# Antibody Fv variants against ubiquitin-related modifier 1

A lysine in a helical stretch of Schizosaccharomyces ubiquitin-related modifier 1 marked this site, drawing hydrogen bonds from along the starting antibody's CDR-H3. All structures and outcomes here came from prediction, and none was measured.

Target: MAIKVELLGGLDLLFNKQKALSLSLSNLGSTKLGSLIDYMAQIIEKPSQKDLFILNGTVRPGIIVLVNDQDWELLEKEEYNLEEGDEVVFVSTLHGG

Starting Fv: VH: QVQLVQSGAEVKKPGASVKVSCKASGYTYTYGKIEWVRQAPRQGLEWMGEISRDTGKTRLNQKFKDRVTMTRDTSTSTVYMELSSLRSEDTAVYYCARNDVRSYDWYWGQGTLVTVSS VL: DIVMTQTPLSLSVTPGQPASISCRSSQSLLDELGINALYWYLHKPGQPPQLLIYEASKRASGVPDRFSGSGSGTDFTLKISRVEAEDVGVYYCMQDDQIPPTFGGGTKVEIK

The two are predicted to dock like this:
Amino acid sequence: MAIKVELLGGLDLLFNKQKALSLSLSNLGSTKLGSLIDYMAQIIEKPSQKDLFILNGTVRPGIIVLVNDQDWELLEKEEYNLEEGDEVVFVSTLHGG
Amino acid sequence: QVQLVQSGAEVKKPGASVKVSCKASGYTYTYGKIEWVRQAPRQGLEWMGEISRDTGKTRLNQKFKDRVTMTRDTSTSTVYMELSSLRSEDTAVYYCARNDVRSYDWYWGQGTLVTVSS
Amino acid sequence: DIVMTQTPLSLSVTPGQPASISCRSSQSLLDELGINALYWYLHKPGQPPQLLIYEASKRASGVPDRFSGSGSGTDFTLKISRVEAEDVGVYYCMQDDQIPPTFGGGTKVEIK
Repeated sequence: MAIKVELLGGLDLLFNKQKALSLSLSNLGSTKLGSLIDYMAQIIEKPSQKDLFILNGTVRPGIIVLVNDQDWELLEKEEYNLEEGDEVVFVSTLHGG
Repeated sequence: QVQLVQSGAEVKKPGASVKVSCKASGYTYTYGKIEWVRQAPRQGLEWMGEISRDTGKTRLNQKFKDRVTMTRDTSTSTVYMELSSLRSEDTAVYYCARNDVRSYDWYWGQGTLVTVSS
Repeated sequence: DIVMTQTPLSLSVTPGQPASISCRSSQSLLDELGINALYWYLHKPGQPPQLLIYEASKRASGVPDRFSGSGSGTDFTLKISRVEAEDVGVYYCMQDDQIPPTFGGGTKVEIK
């Protein structure tokens, strides 16, 4: 029961420069996308940098969350149930034309 | 809500070992790190190390490296800190604590007094 | 290890008056992303430590605005604009920029 996580837009710096992770759903405590987000927040290399990923209890504004190339806003956000083989992408973006 | 409940106070002689337990209750997740911090009389707080509940991996303060062992029992949601070769300066209150994963808040156990006396 | 030095060791404060606590680190706590890895905790009698300030200047959830943190690099200050009876306890600064995380020696705040 594995899922793939990709970190783009400089987010790899928070995670010891890892651009991709392969994770077991059995280690997340639930299949919810919110549990993946909890896991990611917990493994940030320096705890003092946590708010570059989580701000005010949720993914920091300016980070796009994709599940199998779909924006999580279309998938019930943190309540989405992850499935084996899912690919989750976190992208920090700058707004621009 | 997650609570951390520690084992009771202990009195030990120099040279002995002590093993303090920290049981997490709250059913939402199995991941996370448990930190161990102690406070000796007339001294400040001192970080001893941490253990990952999901992997069992530890990071230990080098001051204690050969005297401290941290283990976990996933079936009971309990972690343990064992300090060996006890000395009188190890008399302290030992706390387990866990960081809230989405904030900078910490949840602390109630503390376990360990007294080392001849 | 990074040494954290707090001053003063104790304060006796008239209720409603300000208090100021200093913390100095032996090395800069400013990390590669421009964040000061400096925290302030309050340890009240009979309770576990409570986080007051993180990233040197940001108040933790539920902490009154009479608490403020400032400073960068090696010199940091916690200020209480008006000390109240519930503010009694021992205040600690802490760094987590480098392992091991280390604490200051504490500043005991009392009401006179």

Binder residues carry H: (heavy) or L: (light), while target residues, such as that lysine, K50, have no prefix. Numbering is sequential along each chain. Each design was built on and compared with the baseline, the best design so far.

## 1. Position H:31

Y to R at position H:31 lowered predicted affinity. This CDR-H1 tyrosine had rested against L28, D38 and Y39. Arginine may have suited that partly nonpolar patch poorly, but its complex was too uncertain to interpret.

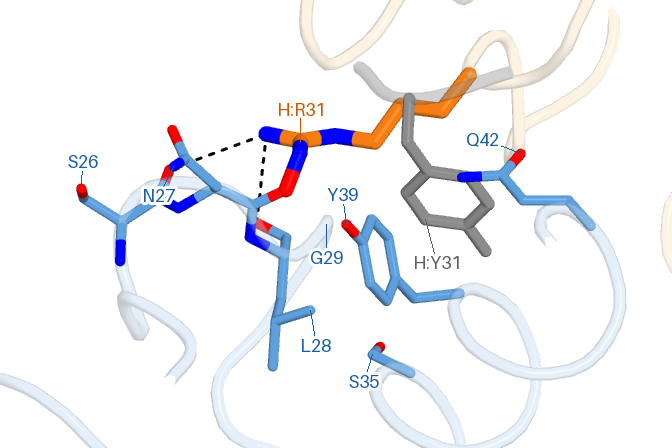
Y (gray) to R (orange) at position H:31, with target residues including L28, Y39 and Q42 in blue. Here and below, any dashes link polar atoms that lie close in one sampled model; a bond that most other predictions lack is treated as absent in the text.

## 2. Positions H:31, L:32 and L:96

Y to M at position H:31, E to Q at position L:32 and D to N at position L:96 together gave lower predicted affinity. They removed the ring beside Y39, the charge paired with K46 and an acid grazing P47 and S48. No reliable model emerged, and no single mutation could be blamed.

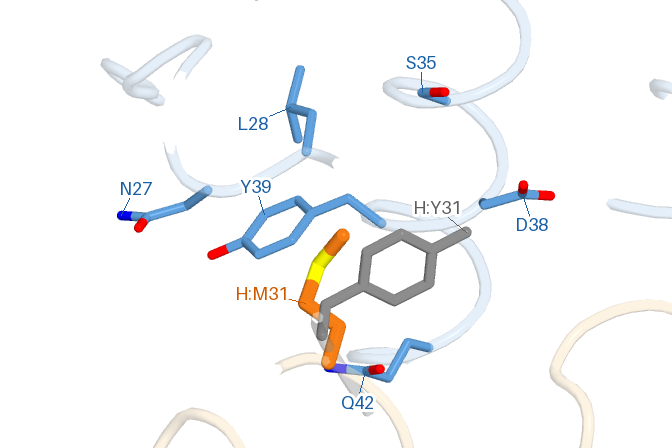
Y to M at position H:31, with L28, D38 and Y39.

## 3. Position H:104

With Y to N at position H:104, predicted affinity was higher, and this became the baseline. The CDR-H3 tyrosine had hydrogen-bonded to the backbone of S48, K50 and D51, whereas asparagine only brushed the target. However, H:W106 now met P47, and L:L33 reached L13 and L14. Removing the bulky ring perhaps let these nonpolar surfaces meet.

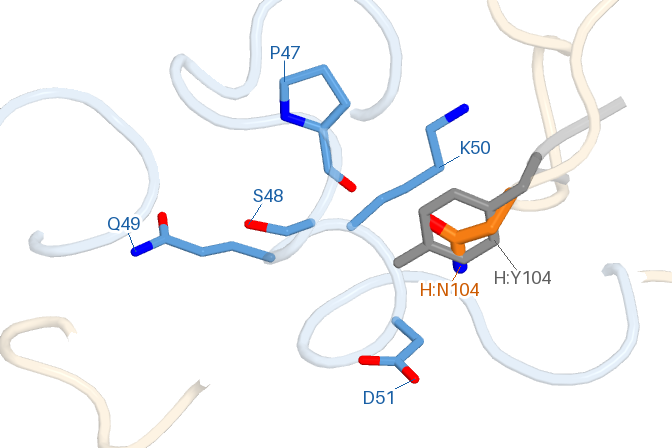
Y to N at position H:104, with P47 through D51.

## 4. Position L:35

I to V at position L:35 left predicted affinity about the same and was not retained. The shorter CDR-L1 side chain still touched S48 and L52, suggesting that its lost contact with Q49 mattered little.

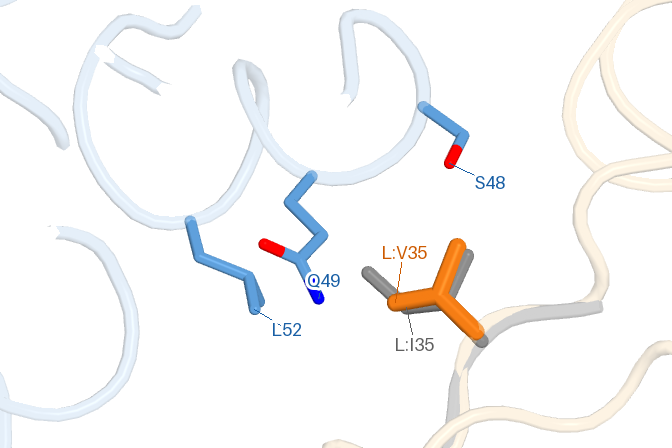
I to V at position L:35, with S48, Q49 and L52.

## 5. Position L:101

P to W at position L:101 gave higher predicted affinity and was carried forward. The CDR-L3 proline had made no consistent contact, but tryptophan reached P47, and aromatic faces generally pack well against proline rings. Other gains may have contributed: L:D96 also met P47, while H:D54 hydrogen-bonded to Y39 and H:R59 to the E45 backbone.

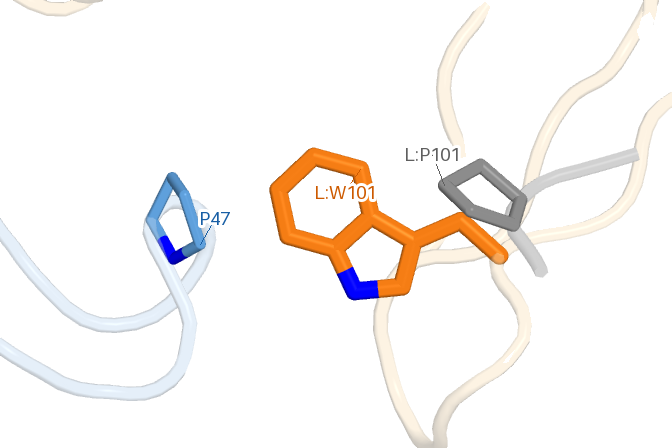
P to W at position L:101, with P47.

## 6. Position L:96

After D to Q at position L:96, predicted affinity was lower. The CDR-L3 aspartate had hydrogen-bonded to the side chain and backbone of S48. Glutamine, longer and neutral, kept only the P47 contact, probably because it fitted the serine poorly. The H:D54 and H:R59 hydrogen bonds and the H:W106 contact with P47 also disappeared.

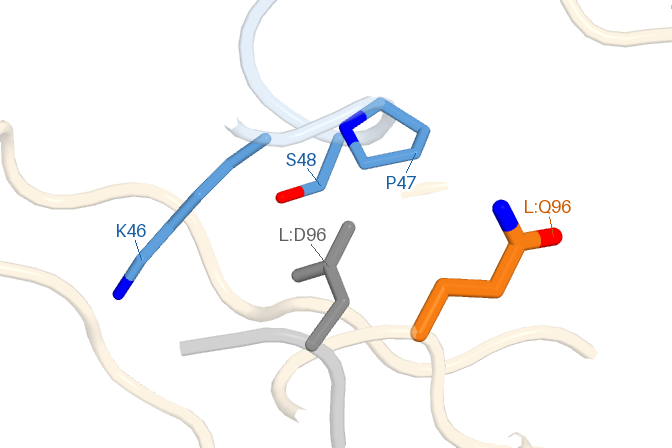
D to Q at position L:96, with K46, P47 and S48.

## 7. Position L:35

I to Q at position L:35 produced similar predicted affinity, so the baseline stood. Glutamine lost S48 but stayed against L52, suggesting that this position tolerated a polar side chain.

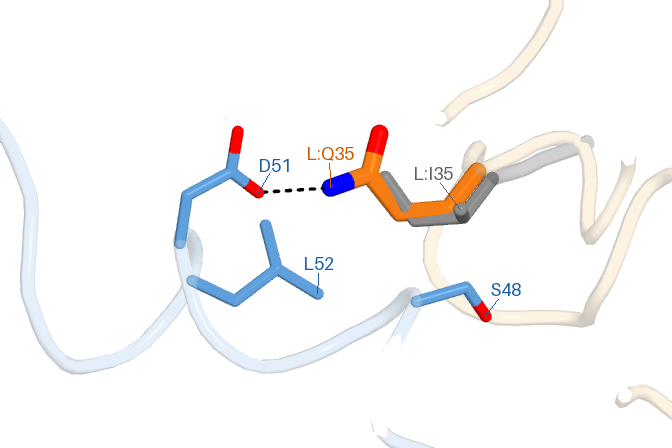
I to Q at position L:35, with S48, D51 and L52.

## 8. Position H:29

Y to F at position H:29 made little difference to predicted affinity and was not kept. The CDR-H1 tyrosine had only grazed L28, so its hydroxyl apparently offered little. Phenylalanine made no lasting contact, although H:Y31 gained a hydrogen bond to the L28 backbone.

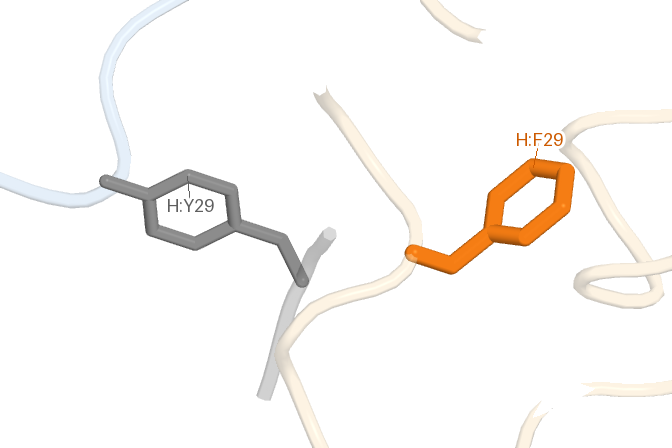
Y to F at position H:29, with the old binder overlaid on the new pose.

## 9. Position H:103

With S to N at position H:103, predicted affinity held about level, and serine stayed. Both residues hydrogen-bonded to K50 through their own backbone, which probably explained the tolerance.

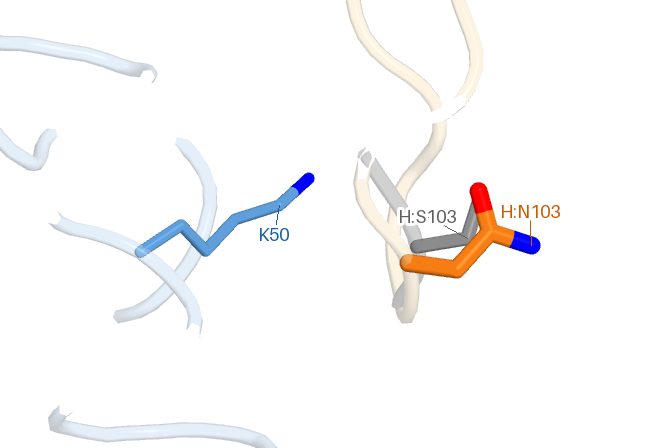
S to N at position H:103, with K50.

## 10. Positions H:33, L:97 and L:101

Combining K to P at position H:33, D to L at position L:97 and W to Y at position L:101 made predicted affinity far lower. H:K33 had touched I43 and formed a salt bridge with E45, L:D97 had paired with K46, and L:W101 had covered P47. Losing the charge pairs was plausibly costly, and proline may have distorted CDR-H1. The binder could not be placed reliably, however, and the effects were not separable.

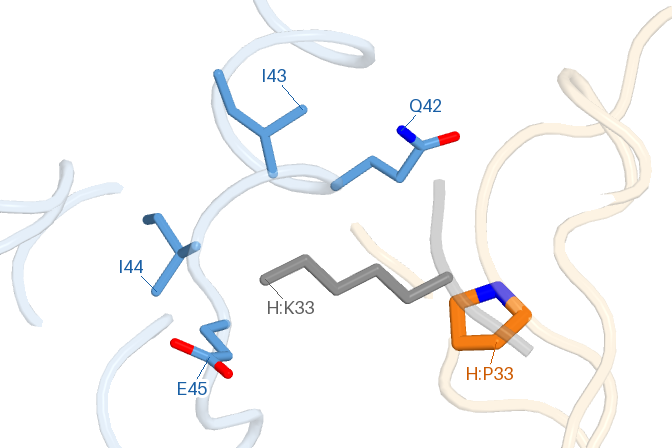
K to P at position H:33, with Q42 through E45.

## 11. Position L:32

E to D at position L:32 left predicted affinity essentially unchanged and was not adopted. The shorter CDR-L1 acid traded a salt bridge with K46 for a hydrogen bond to Q49, while H:D54 lost its bond to Y39. These changes either balanced or mattered little.

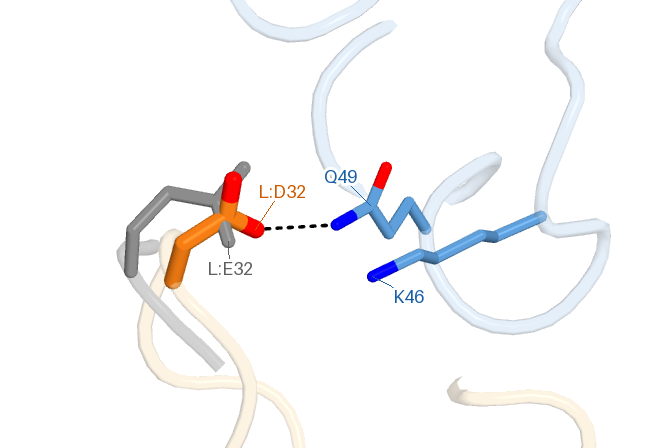
E to D at position L:32, with K46 and Q49.

## 12. Positions H:31, L:31 and L:35

Y to N at position H:31, D to L at position L:31 and I to V at position L:35 yielded higher predicted affinity, and all three entered the baseline. H:N31 gave up much of the tyrosine's packing but kept Y39 and hydrogen-bonded to the N27 backbone. L:L31 replaced a hydrogen bond to Q49 with packing against K46 and Q49, whose methylene groups can accommodate a nonpolar neighbor. L:V35 retained S48 and L52.

Elsewhere, H:G32 gained a backbone hydrogen bond to Q42, L:Y39 exchanged packing on S48 for a further hydrogen bond, and L:E32 lost its K46 salt bridge. This design alone could not apportion the credit.

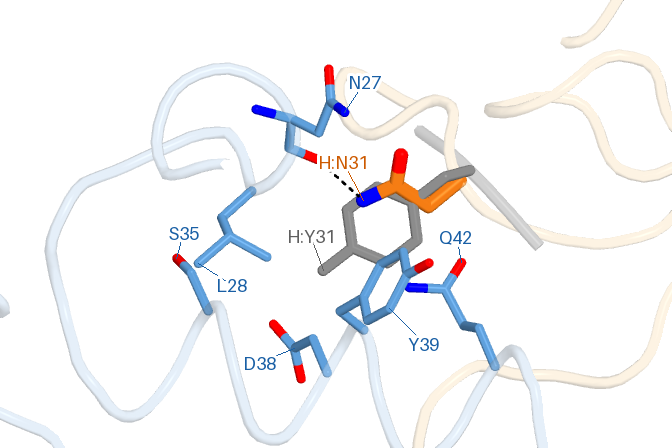
Y to N at position H:31, with N27, L28, Y39 and Q42.

## 13. Positions H:31, H:99 and H:106

N to Y at position H:31, N to D at position H:99 and W to M at position H:106 jointly lowered predicted affinity. Tyrosine regained its broad packing and H:D99 turned a hydrogen bond with K50 into a salt bridge. However, neither H:M106 nor L:W101 held P47, and H:G32 lost Q42. Uncovering P47 may have outweighed the new charge pair, though neither effect was isolated.

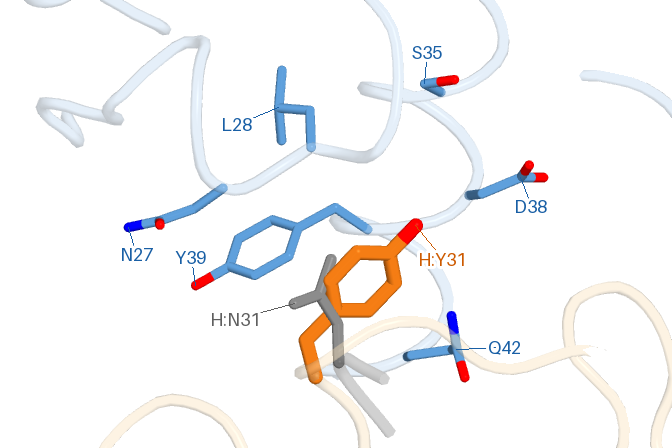
N to Y at position H:31, with L28, D38, Y39 and Q42.

## 14. Position H:100

D to E at position H:100 gave comparable predicted affinity, and aspartate remained. The hydrogen bond to K50 came from the CDR-H3 backbone and survived, so the added length seemed unimportant.

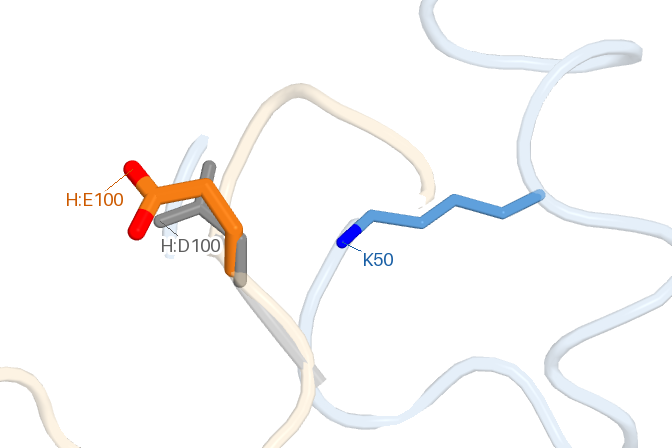
D to E at position H:100, with K50.

## 15. Position L:39

Y to P at position L:39 resulted in lower predicted affinity. The CDR-L1 tyrosine had hydrogen-bonded to the backbone and side chain of S48. Proline, lacking its reach and hydroxyl, made no stable contact, and L:V35 also lost S48. A looser hold on this serine was the likely cause.

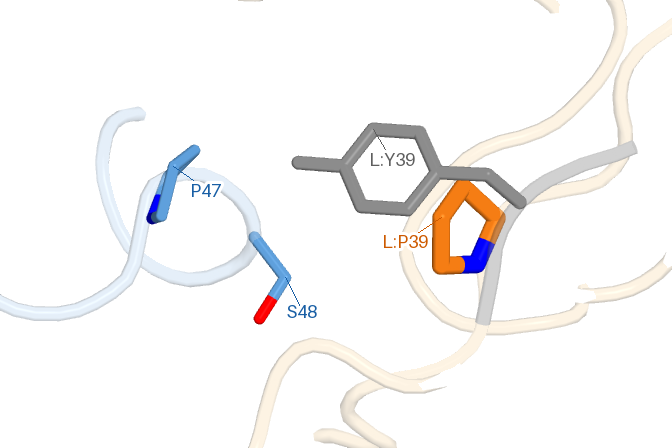
Y to P at position L:39, with P47 and S48.

## 16. Position L:96

For D to Y at position L:96, predicted affinity was far lower. Tyrosine touched P47 but lost the aspartate's hydrogen bonds to S48. L:Y39 also lost a bond to S48, and L:L33 left L13. As with glutamine, a larger neutral residue appeared to disrupt a close polar fit.

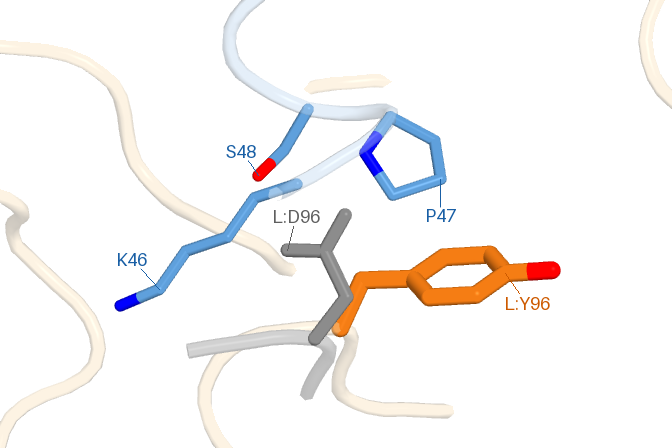
D to Y at position L:96, with K46, P47 and S48.

## 17. Position H:31

N to Y at position H:31, made alone, left predicted affinity about the same, so asparagine stayed. Packing against L28, D38, Y39 and Q42 apparently offset the lost hydrogen bonds from H:N31 to N27 and H:G32 to Q42.

By inference, design 13 had suffered from its H:99 or H:106 mutation, or both. Since L:V35 had also been neutral earlier, L:L31 was the likeliest source of the gain in design 12, though it was never tested alone.

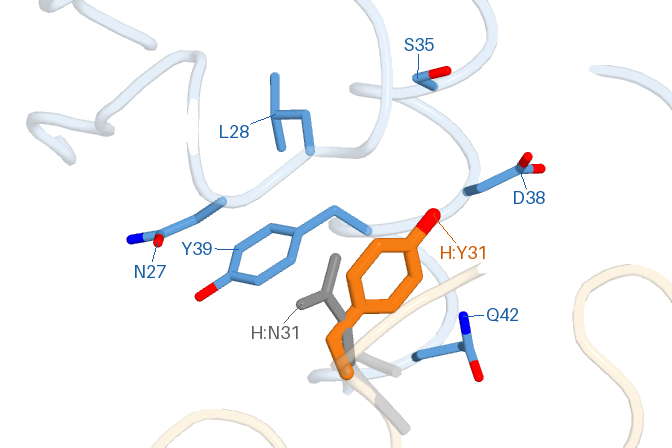
N to Y at position H:31, with N27, L28, D38 and Y39.

## The best design and what the predictions favored

Design 12 ranked best, with far higher predicted affinity than the start. It carried H:N31, H:N104, L:L31, L:V35 and L:W101.

Final Fv: VH: QVQLVQSGAEVKKPGASVKVSCKASGYTYTNGKIEWVRQAPRQGLEWMGEISRDTGKTRLNQKFKDRVTMTRDTSTSTVYMELSSLRSEDTAVYYCARNDVRSNDWYWGQGTLVTVSS VL: DIVMTQTPLSLSVTPGQPASISCRSSQSLLLELGVNALYWYLHKPGQPPQLLIYEASKRASGVPDRFSGSGSGTDFTLKISRVEAEDVGVYYCMQDDQIPWTFGGGTKVEIK

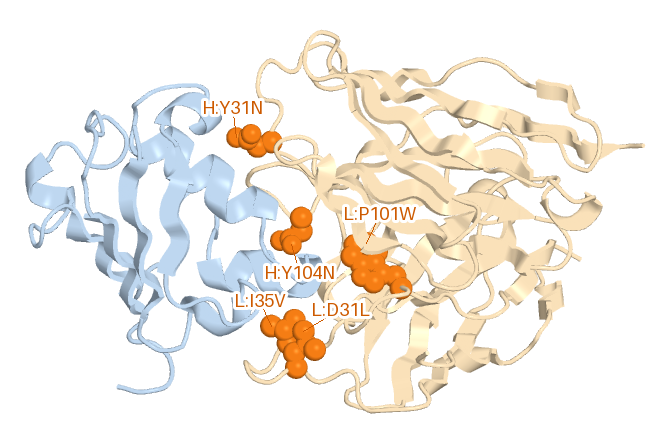
The final complex, with the target pale blue, the binder pale orange and side chains differing from the start as orange spheres.

The predictions favored a binder gathered around K46 through L52. They preferred tryptophans at L:101 and H:106 against P47, and a short aspartate at L:96 with tyrosine at L:39 to hydrogen-bond to S48. Asparagine served better than bulky tyrosine at H:104, and leucine probably suited L:31.

K50 was held by H:N99 and the CDR-H3 backbone. Complementary charges flanked it, with L:D97 at K46 and the never-varied H:R102 and L:K58 at D38/E78 and D51, respectively. H:29, H:100, H:103, L:32 and L:35 tolerated the substitutions tried, and H:31 accepted tyrosine or asparagine.

The predictions disfavored arginine at H:31, proline at L:39, larger neutral residues at L:96, and combinations that uncovered P47 or removed the H:K33 and L:D97 salt bridges.